# Fitting a nanobody to the chaperone NapD

A histidine sits on a β-strand of the chaperone NapD from Betaproteobacteria, amid small hydrophobic side chains and scattered charges. This surface is the target for a 121-residue nanobody. All structures here are computed, and every effect on binding is a judgement drawn from a predicted interface, not a measurement.

Target sequence: MKIVSLVLKYLPEHTRDVQLGVEAVPGASVAHDQGDGRMLVLIEDGEGYAVSDSIIQVHHVPHVMSVTLAYEYCDDALEPEEA

Starting nanobody: QVQLQESGGGLVQPGGSLRLSCAASGFTIEYNLMYWVRQAPEKGLEWVSTIFGRRGRTYYADSVKGRFTVSRDNAKNTLYLQMNSLKPEDAAQYYCAKGIFINGRIRAAYRGQGTQVTVSS

The two are predicted to dock like this:
């Protein structure tokens, strides 16, 4: 299973709208956001959608200023490293 | 300031159940990766479970699949671990942790002081 990470930038006044918009995209979940205008989004492989289409949909979420593809993860990347 | 406080540990018999809680402050758990990890005597830190996203996507270590369930109450900003069918090998200090974003990678950080789970007949 492949997981793609995206870094989103937005104005903090739109935090809630962006969070909701991202979570409506197939396979997408907010993985890190502190309301400071920078958000990490993970997109997982799944049925009924293409990851490439979901990446495009994240770009179209209202109030998203920029989207940068950061990394592709394997399943084991969701296990924590030692702090 | 990010803070996590674990509770709900105790002594149970094999086959018993416990529910652990992790109260979070200084951030919103709904939009952050949250972890349960544990440490038994003479062992390193072991990953137990992960939860993230609005829909509560969950992942589990093989050793606990089918027995443990991670969940959260976003309104109370609290993470839970329901532990069923406990075995002696589950005895450990249990910690919750928050993911942080460093160089495009997520690492576990900000774990609390932990809560002790002891399993003995």
């Amino acid at each position: 299973m492949k997981i793609v990470s995206l870094v989103l930038k937005y104005l903090p006044e739109h935090t809630r709208d962006v969070q909701l918009g991202v979570e409506a995209v197939p396979g997408a979940s907010v993985a890190h956001d502190q309301g400071d205008g920078r958000m990490l989004v993970l997109i997982e492989d799944g049925e009924g959608y293409a990851v490439s289409d979901s990446i495009i949909q994240v770009h179209h979420v209202p109030h998203v200023m920029s989207v940068t593809l950061a990394y592709e993860y394997c399943d084991d990347a969701l296990e924590p490293e030692e702090a | 300031q990010v803070q996590l406080q674990e509770s709900g540990g105790g002594l149970v018999q094999p086959g018993g159940s416990l529910r652990l809680s992790c109260a979070a402050s200084g951030f919103t758990i709904e939009y952050n990766l949250m972890y349960w990890v544990r440490q038994a005597p003479e062992k390193g830190l072991e990953w137990v479970s992960t939860i993230f996203g609005r829909r509560g996507r969950t992942y589990y270590a093989d050793s606990v699949k089918g027995r443990f369930t991670v969940s959260r109450d976003n309104a109370k900003n609290t993470l839970y671990l329901q532990m069923n069918s406990l075995k002696p090998e589950d005895a450990a200090q249990y910690y919750c942790a928050k993911g942080i974003f460093i160089n495009g990678r997520i690492r576990a950080a900000y774990r609390g002081q932990g809560t002790q789970v002891t399993v003995s007949s």

Residues are numbered sequentially along each chain, not by an antibody scheme. Initially, the binder's CDR1 loop pairs backbones with target Ala31 and Asp33, on either side of that histidine, His32. CDR2 covers target Leu42 and Glu44, and CDR3 reaches target Val7 and Leu40. All swaps are in the binder, and each variant is made from and compared with the parent sequence, the best design so far.

## G53R + R54Y + R107E

The predicted verdict on G53R + R54Y + R107E is much worse binding. No reliable pose emerges. In the parent, CDR2's Gly53 lies close to target Val30, and CDR3's Arg107 forms a salt bridge with target Glu81. Crowding at the first site and charge repulsion at the second are plausible causes.

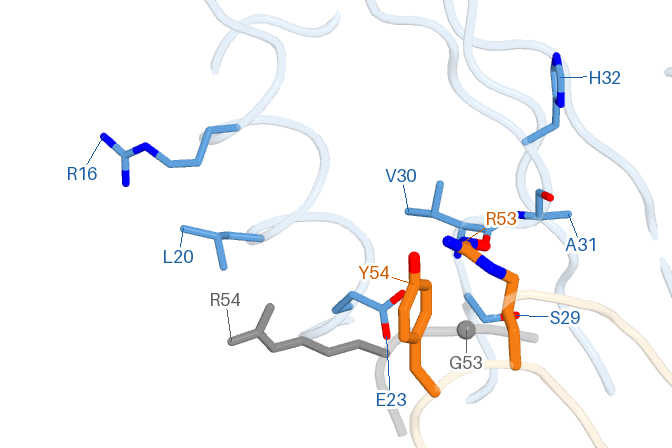
G53R and R54Y near target Arg16, Glu23 and Val30, with old side chains gray, new ones orange and target residues blue. The close-ups each come from a single predicted structure, whose polar contacts are dashed; the text follows the consensus of the predictions, so the two can differ.

## L33A + I100V + N103D

Modelled with the target, L33A + I100V + N103D appears a far weaker binder. Its placement is uncertain. Alanine may forfeit the packing of binder Leu33 against target Ala31, although the two CDR3 swaps could also contribute.

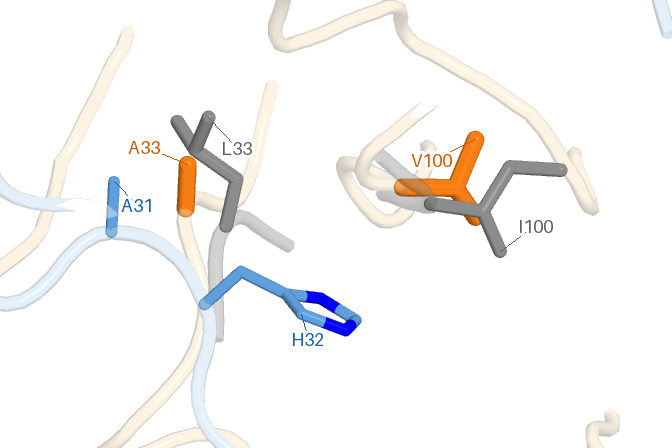
L33A and I100V beside target Ala31 and His32.

## Y31L + Y35I + K98N

With Y31L + Y35I + K98N, predicted binding weakens. The variant has no dependable pose. It gives up two CDR1 rings, which rested on target Gln19, Val30 and Pro80, and a lysine that hydrogen-bonded to target His32. The shorter replacements may not reach those partners.

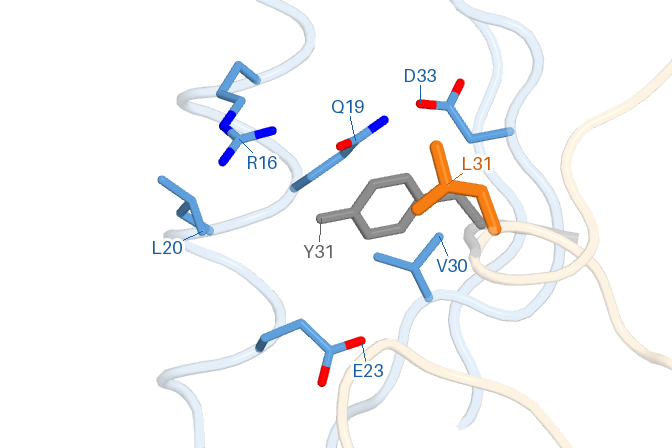
Y31L among target Arg16, Gln19 and Val30.

## F52T + R57E + F101W

Binding after F52T + R57E + F101W is predicted to be stronger, and this becomes the parent sequence. The pose shifts. In CDR3, Trp101 keeps target Val7, His32 and Arg38 as neighbours and trades Leu40 for Gln34, while binder Asn32 and Leu33 settle against target His32.

CDR2 seems to pay a price. Thr52 touches target Ala31 instead of Ser29, Leu42 and Leu78, and binder Glu57 faces target Glu44 with a like charge where there was a salt bridge. The gains around the histidine may outweigh these losses.

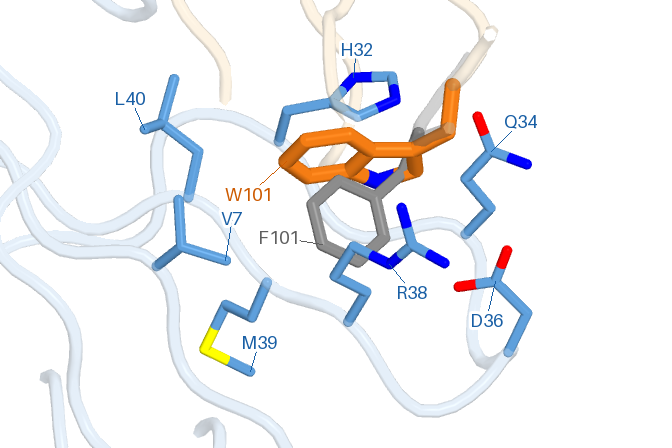
F101W near target Val7, His32, Gln34 and Arg38, with the old binder laid onto the new pose.

## T52F + E57R + G104F

Computed affinity following T52F + E57R + G104F turns out lower. The two reversions restore CDR2's packing and salt bridge, and binder Phe104 meets target Val7, Ala70 and Tyr71. However, the pose moves and binder Asn32 and Leu33 leave target His32. Added contacts need not mean a better overall fit.

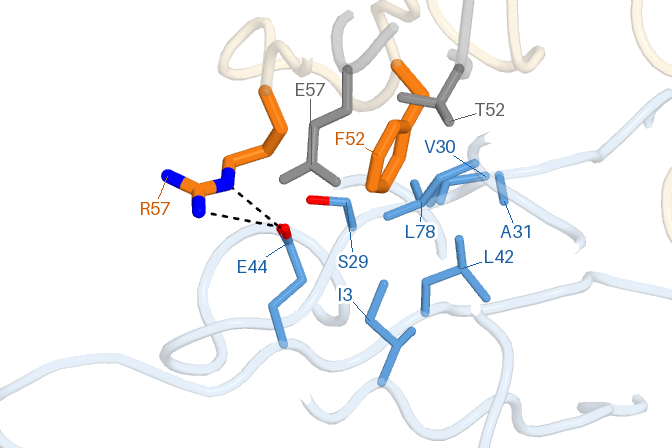
T52F and E57R near target Leu42, Glu44 and Leu78.

## Y31W + T52F + E57R

Where Y31W + T52F + E57R is made, predicted affinity climbs, and all three swaps carry forward. CDR2 again recovers its packing and salt bridge in a shifted pose. Binder Trp31 spreads over target Gln19, Glu23 and Val30 and hydrogen-bonds to Gln19, while binder Gly53 gains a backbone bond with target Val30.

The previous variant has the same reversions, so the difference lies in gaining Trp31, keeping Gly104, or both.

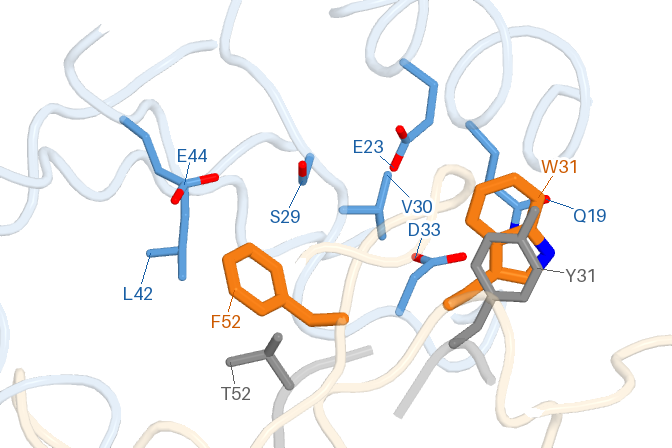
Y31W and T52F with target Gln19, Glu23, Val30 and Leu42.

## R57Q + W101Y

For R57Q + W101Y, the computed verdict is sharply worsened binding. Binder Gln57 hydrogen-bonds to target Ser29 and Glu44 but cannot form a salt bridge. Binder Tyr101 touches target Val7 as well as Leu40. Losing the charge pair, along with binder Gly53's backbone bond, may cost more than these contacts repay.

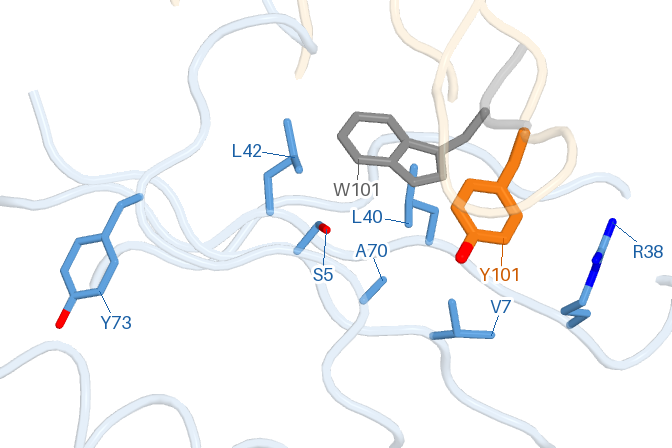
W101Y near target Val7 and Leu40.

## N32Y + Y35L + W101A

In the model, N32Y + Y35L + W101A looks a much weaker binder. It finds no convincing pose. The parent's Asn32 hydrogen-bonds to target Asp33 and Gln34, a role that bulky tyrosine may not fill. The other swaps shrink side chains resting on target Pro80 and Leu40.

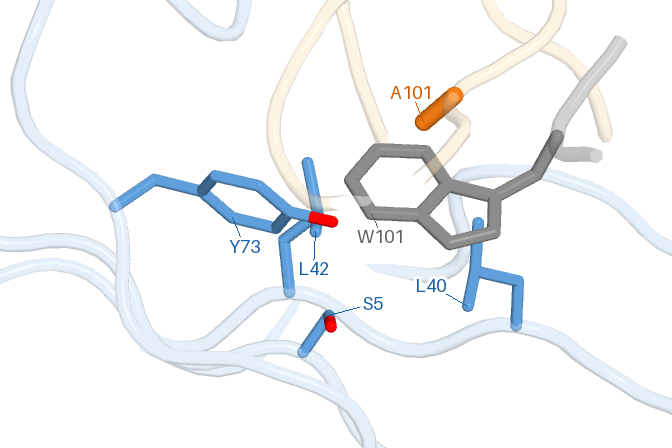
W101A near target Leu40 and Leu42, with the variant laid onto the earlier design's pose.

## Y35R + W101L

With Y35R + W101L, predicted binding improves greatly, giving a new parent sequence. In CDR1, Arg35 still lies against target Pro80 and adds a hydrogen bond to the backbone of target Leu78. Arginine suits both jobs, with an aliphatic stem and a tip rich in hydrogen-bond donors.

Where binder Trp101 rested only on target Leu40, Leu101 also meets target His32 and Arg38, bonding to the latter through its own backbone. Binder Gly104, Arg105 and Ile106 gain contacts with target Ser5, Tyr71 and Ala31, respectively. The smaller leucine may let CDR3 seat better, though neither swap is tested alone.

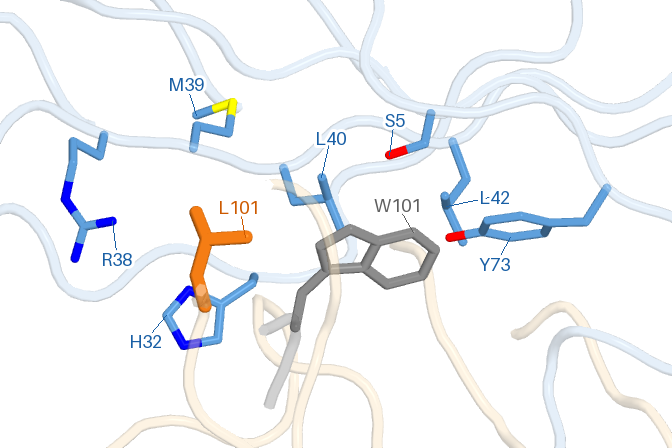
W101L among target His32, Arg38 and Leu40.

## W31Y + R35Y + G104F

Expected binding after W31Y + R35Y + G104F is far weaker. The tyrosines retain some packing but lose the hydrogen bonds to target Gln19 and Leu78. Binder Phe104 reaches target Val7 and Tyr71 but lacks glycine's backbone bond to target Ser5. Extra hydrophobic contact seems a poor exchange for these polar links.

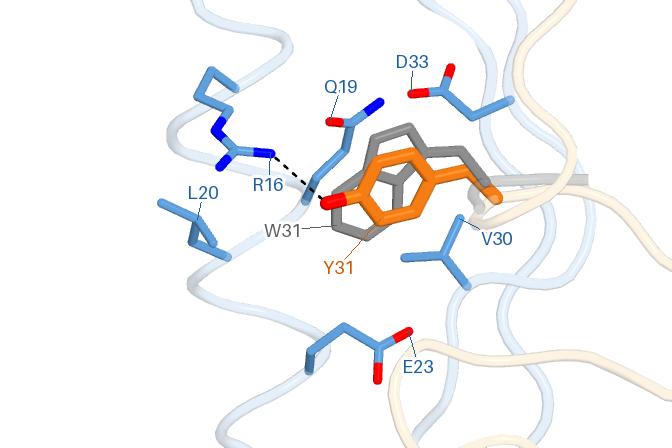
W31Y beside target Gln19, Glu23 and Val30.

## T50V + F52L + I106Q

Predicted affinity following T50V + F52L + I106Q comes out much lower. The pose is unresolved. Valine lacks the hydroxyl that binder Thr50 offers to the backbone of target Leu78, and leucine shrinks the side chain covering target Leu42. Glutamine adds polarity where binder Ile106 met target Ala31, His32 and Leu40. Any of these could matter.

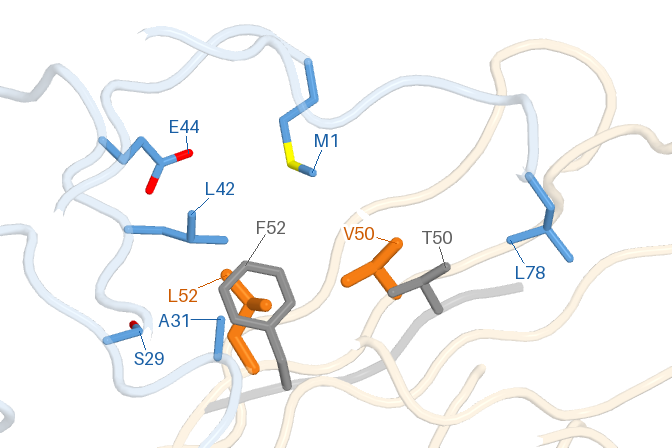
F52L and T50V near target Ala31, Leu42 and Leu78.

## R57F + L101F

Once R57F + L101F is made, modelled affinity falls steeply. Binder Phe57 still lies against target Glu44 but cannot pair with its charge. Binder Phe101 adds target Val7 to its contacts while losing the backbone bond to target Arg38. Both rings displace polar interactions, which may explain the fall.

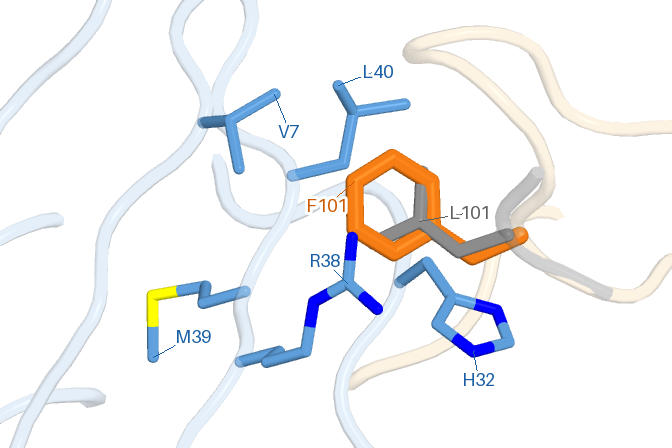
L101F among target Val7, His32, Arg38 and Leu40.

## R54G + G99A + R107Q

The prediction for R54G + G99A + R107Q is greatly worsened binding. Binder Gly54 removes a positive charge near target Arg16 and keeps the backbone bond to target Glu23, but loses the packing there. Binder Gln107 abandons the salt bridge with target Glu81, while binder Ala99, like glycine, only grazes target His32. Any relief from repulsion seems too small to compensate.

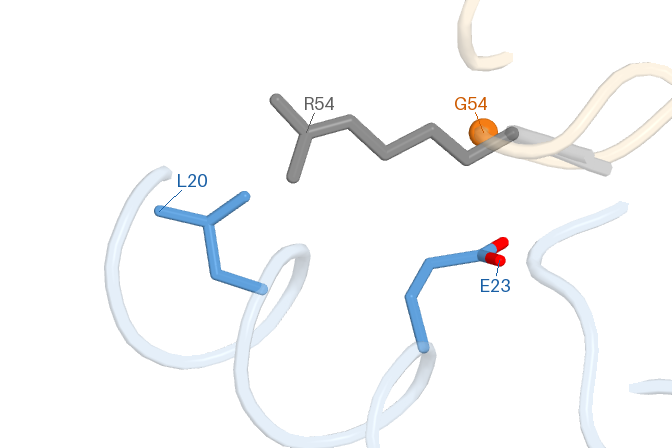
R54G beside target Leu20 and Glu23.

## L33V + G53L + G99A

Modelled in complex, L33V + G53L + G99A seems to bind far more weakly. It cannot be placed reliably. The parent's Leu33 and Gly53 pair backbones with target Ala31 and Val30, and a β-branched valine or a leucine in glycine's place could disturb that close approach.

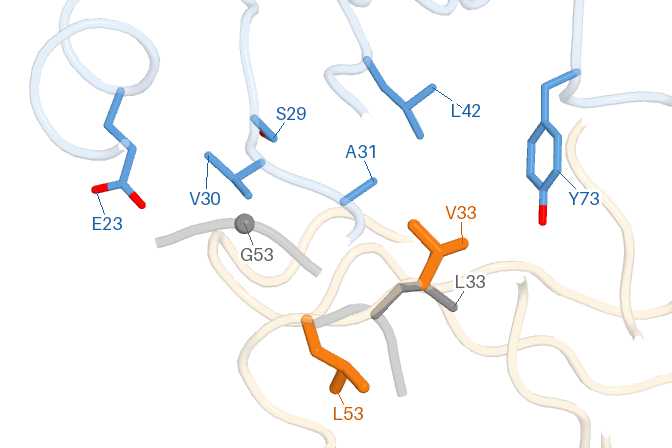
L33V and G53L near target Ser29, Val30 and Ala31.

## W31Y + L33V + L101F

With W31Y + L33V + L101F, computed binding weakens severely. There is no trustworthy pose to explain why. The swaps alter CDR1's contacts with target Gln19 and Ala31 and CDR3's with target Arg38, so both loops may be unsettled.

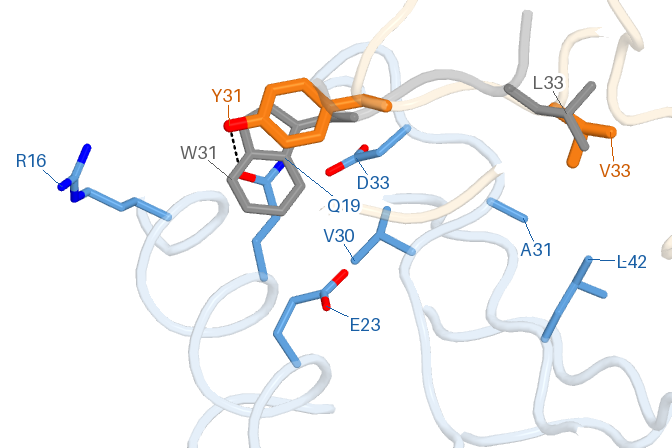
W31Y and L33V near target Gln19, Val30 and Ala31.

## R35S + R105G + I106V

Binding after R35S + R105G + I106V is predicted to be weaker. The pose shifts, and none of the shortened residues holds a lasting contact. Their predecessors reached target Leu78 and Pro80, Tyr71, and the patch around Leu40, respectively, which suggests that side-chain length matters here.

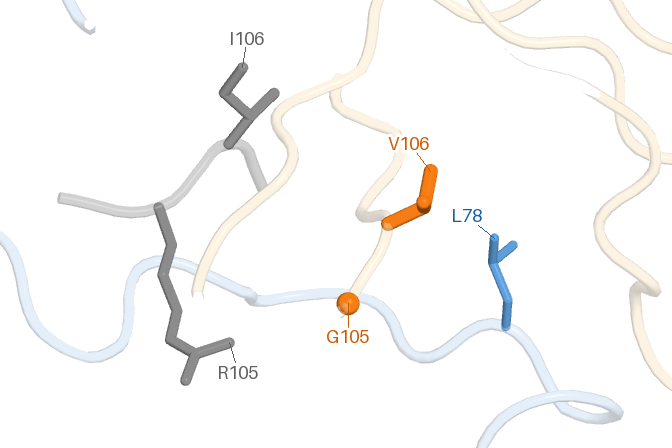
I106V and R105G with target Leu78, the old binder laid onto the new pose.

## F52E + G53K + R105G

Expected affinity following F52E + G53K + R105G proves far lower. No pose is well supported. Glutamate brings charge to a position that faced target Leu42 and Leu78, near acidic Glu44. Lysine may crowd the backbone pairing with target Val30, and glycine removes the side chain resting on target Tyr71.

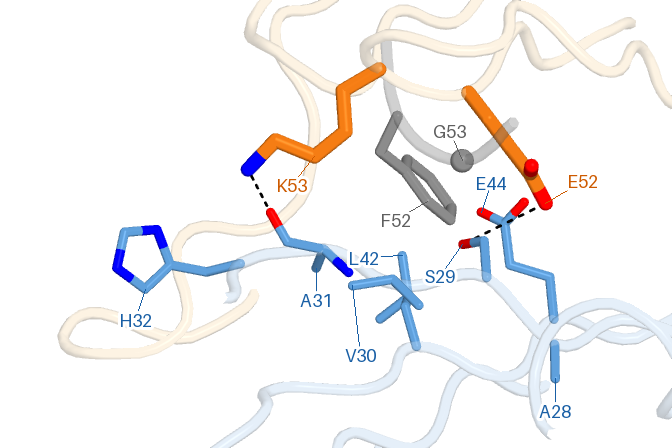
F52E and G53K near target Val30, Leu42 and Glu44.

## L101F + G104F

Where L101F + G104F is made, predicted affinity drops sharply. Both rings touch target Val7, but the binder's backbone bonds to target Arg38 and Ser5 disappear. With no other contacts changing, CDR3's backbone fit appears to matter more than added aromatic surface.

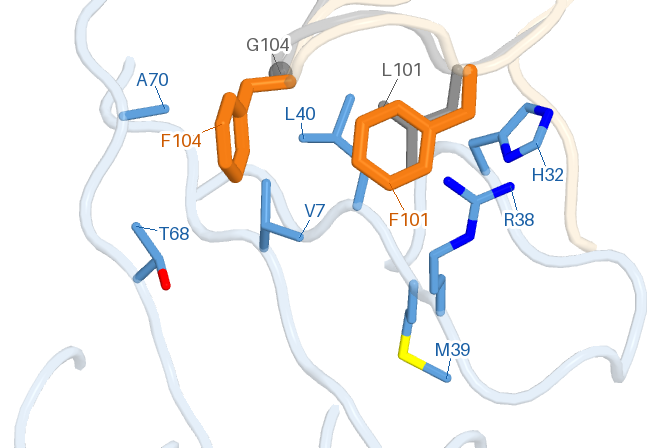
L101F and G104F around target Val7, Arg38 and Leu40.

## W31Y + L101F

The modelled verdict on W31Y + L101F is much poorer binding. Binder Tyr31 hydrogen-bonds to target Arg16 instead of Gln19 and no longer covers Glu23. CDR3 again loses its backbone bonds to target Arg38 and Ser5, even with binder Gly104 retained.

This variant has a defined pose, whereas the same pair plus L33V does not, suggesting that binder Leu33 helps fix the placement.

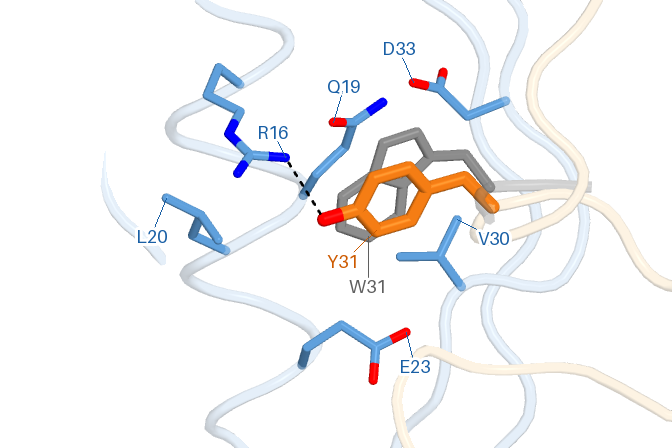
W31Y among target Arg16, Gln19 and Glu23.

## The design with Y31W + Y35R + F101L

The best design is the one produced by Y35R + W101L. It differs from the start by Y31W + Y35R + F101L, has a confidently modelled interface, and is predicted to bind far better.

Final sequence: QVQLQESGGGLVQPGGSLRLSCAASGFTIEWNLMRWVRQAPEKGLEWVSTIFGRRGRTYYADSVKGRFTVSRDNAKNTLYLQMNSLKPEDAAQYYCAKGILINGRIRAAYRGQGTQVTVSS

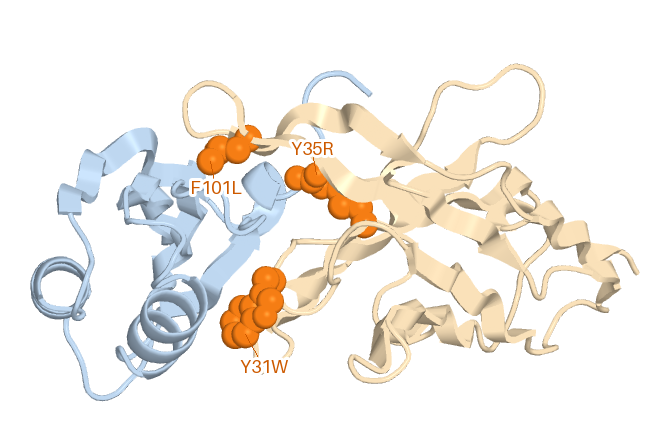
The whole final complex, with the target pale blue, the binder pale orange and side chains that differ from the start as orange spheres.

## What NapD wants from a binder

Because the swaps come in groups, preferences at single positions are inferences. The predictions favor backbone pairing with target Val30, Ala31 and Asp33, supplied by binder Gly53, Leu33 and Trp31. Position 31 suits a broad aromatic that also bonds to target Gln19, and binder position 35 suits a long hydrogen-bond donor reaching target Leu78.

In CDR2, they favor Thr50's hydroxyl, Phe52 over target Leu42, and Arg57 opposite target Glu44, although one improved variant does without the last two. In CDR3, they favor aliphatic Leu101 and Ile106 against target His32 and Leu40, glycine at binder position 104, and arginines at 105 and 107 reaching target Tyr71 and Glu81.

The predictions argue against bulk at binder position 53, shorter side chains at 33, phenylalanine replacing Leu101 or Gly104, and trading hydrogen bonds or salt bridges for more aromatic contact.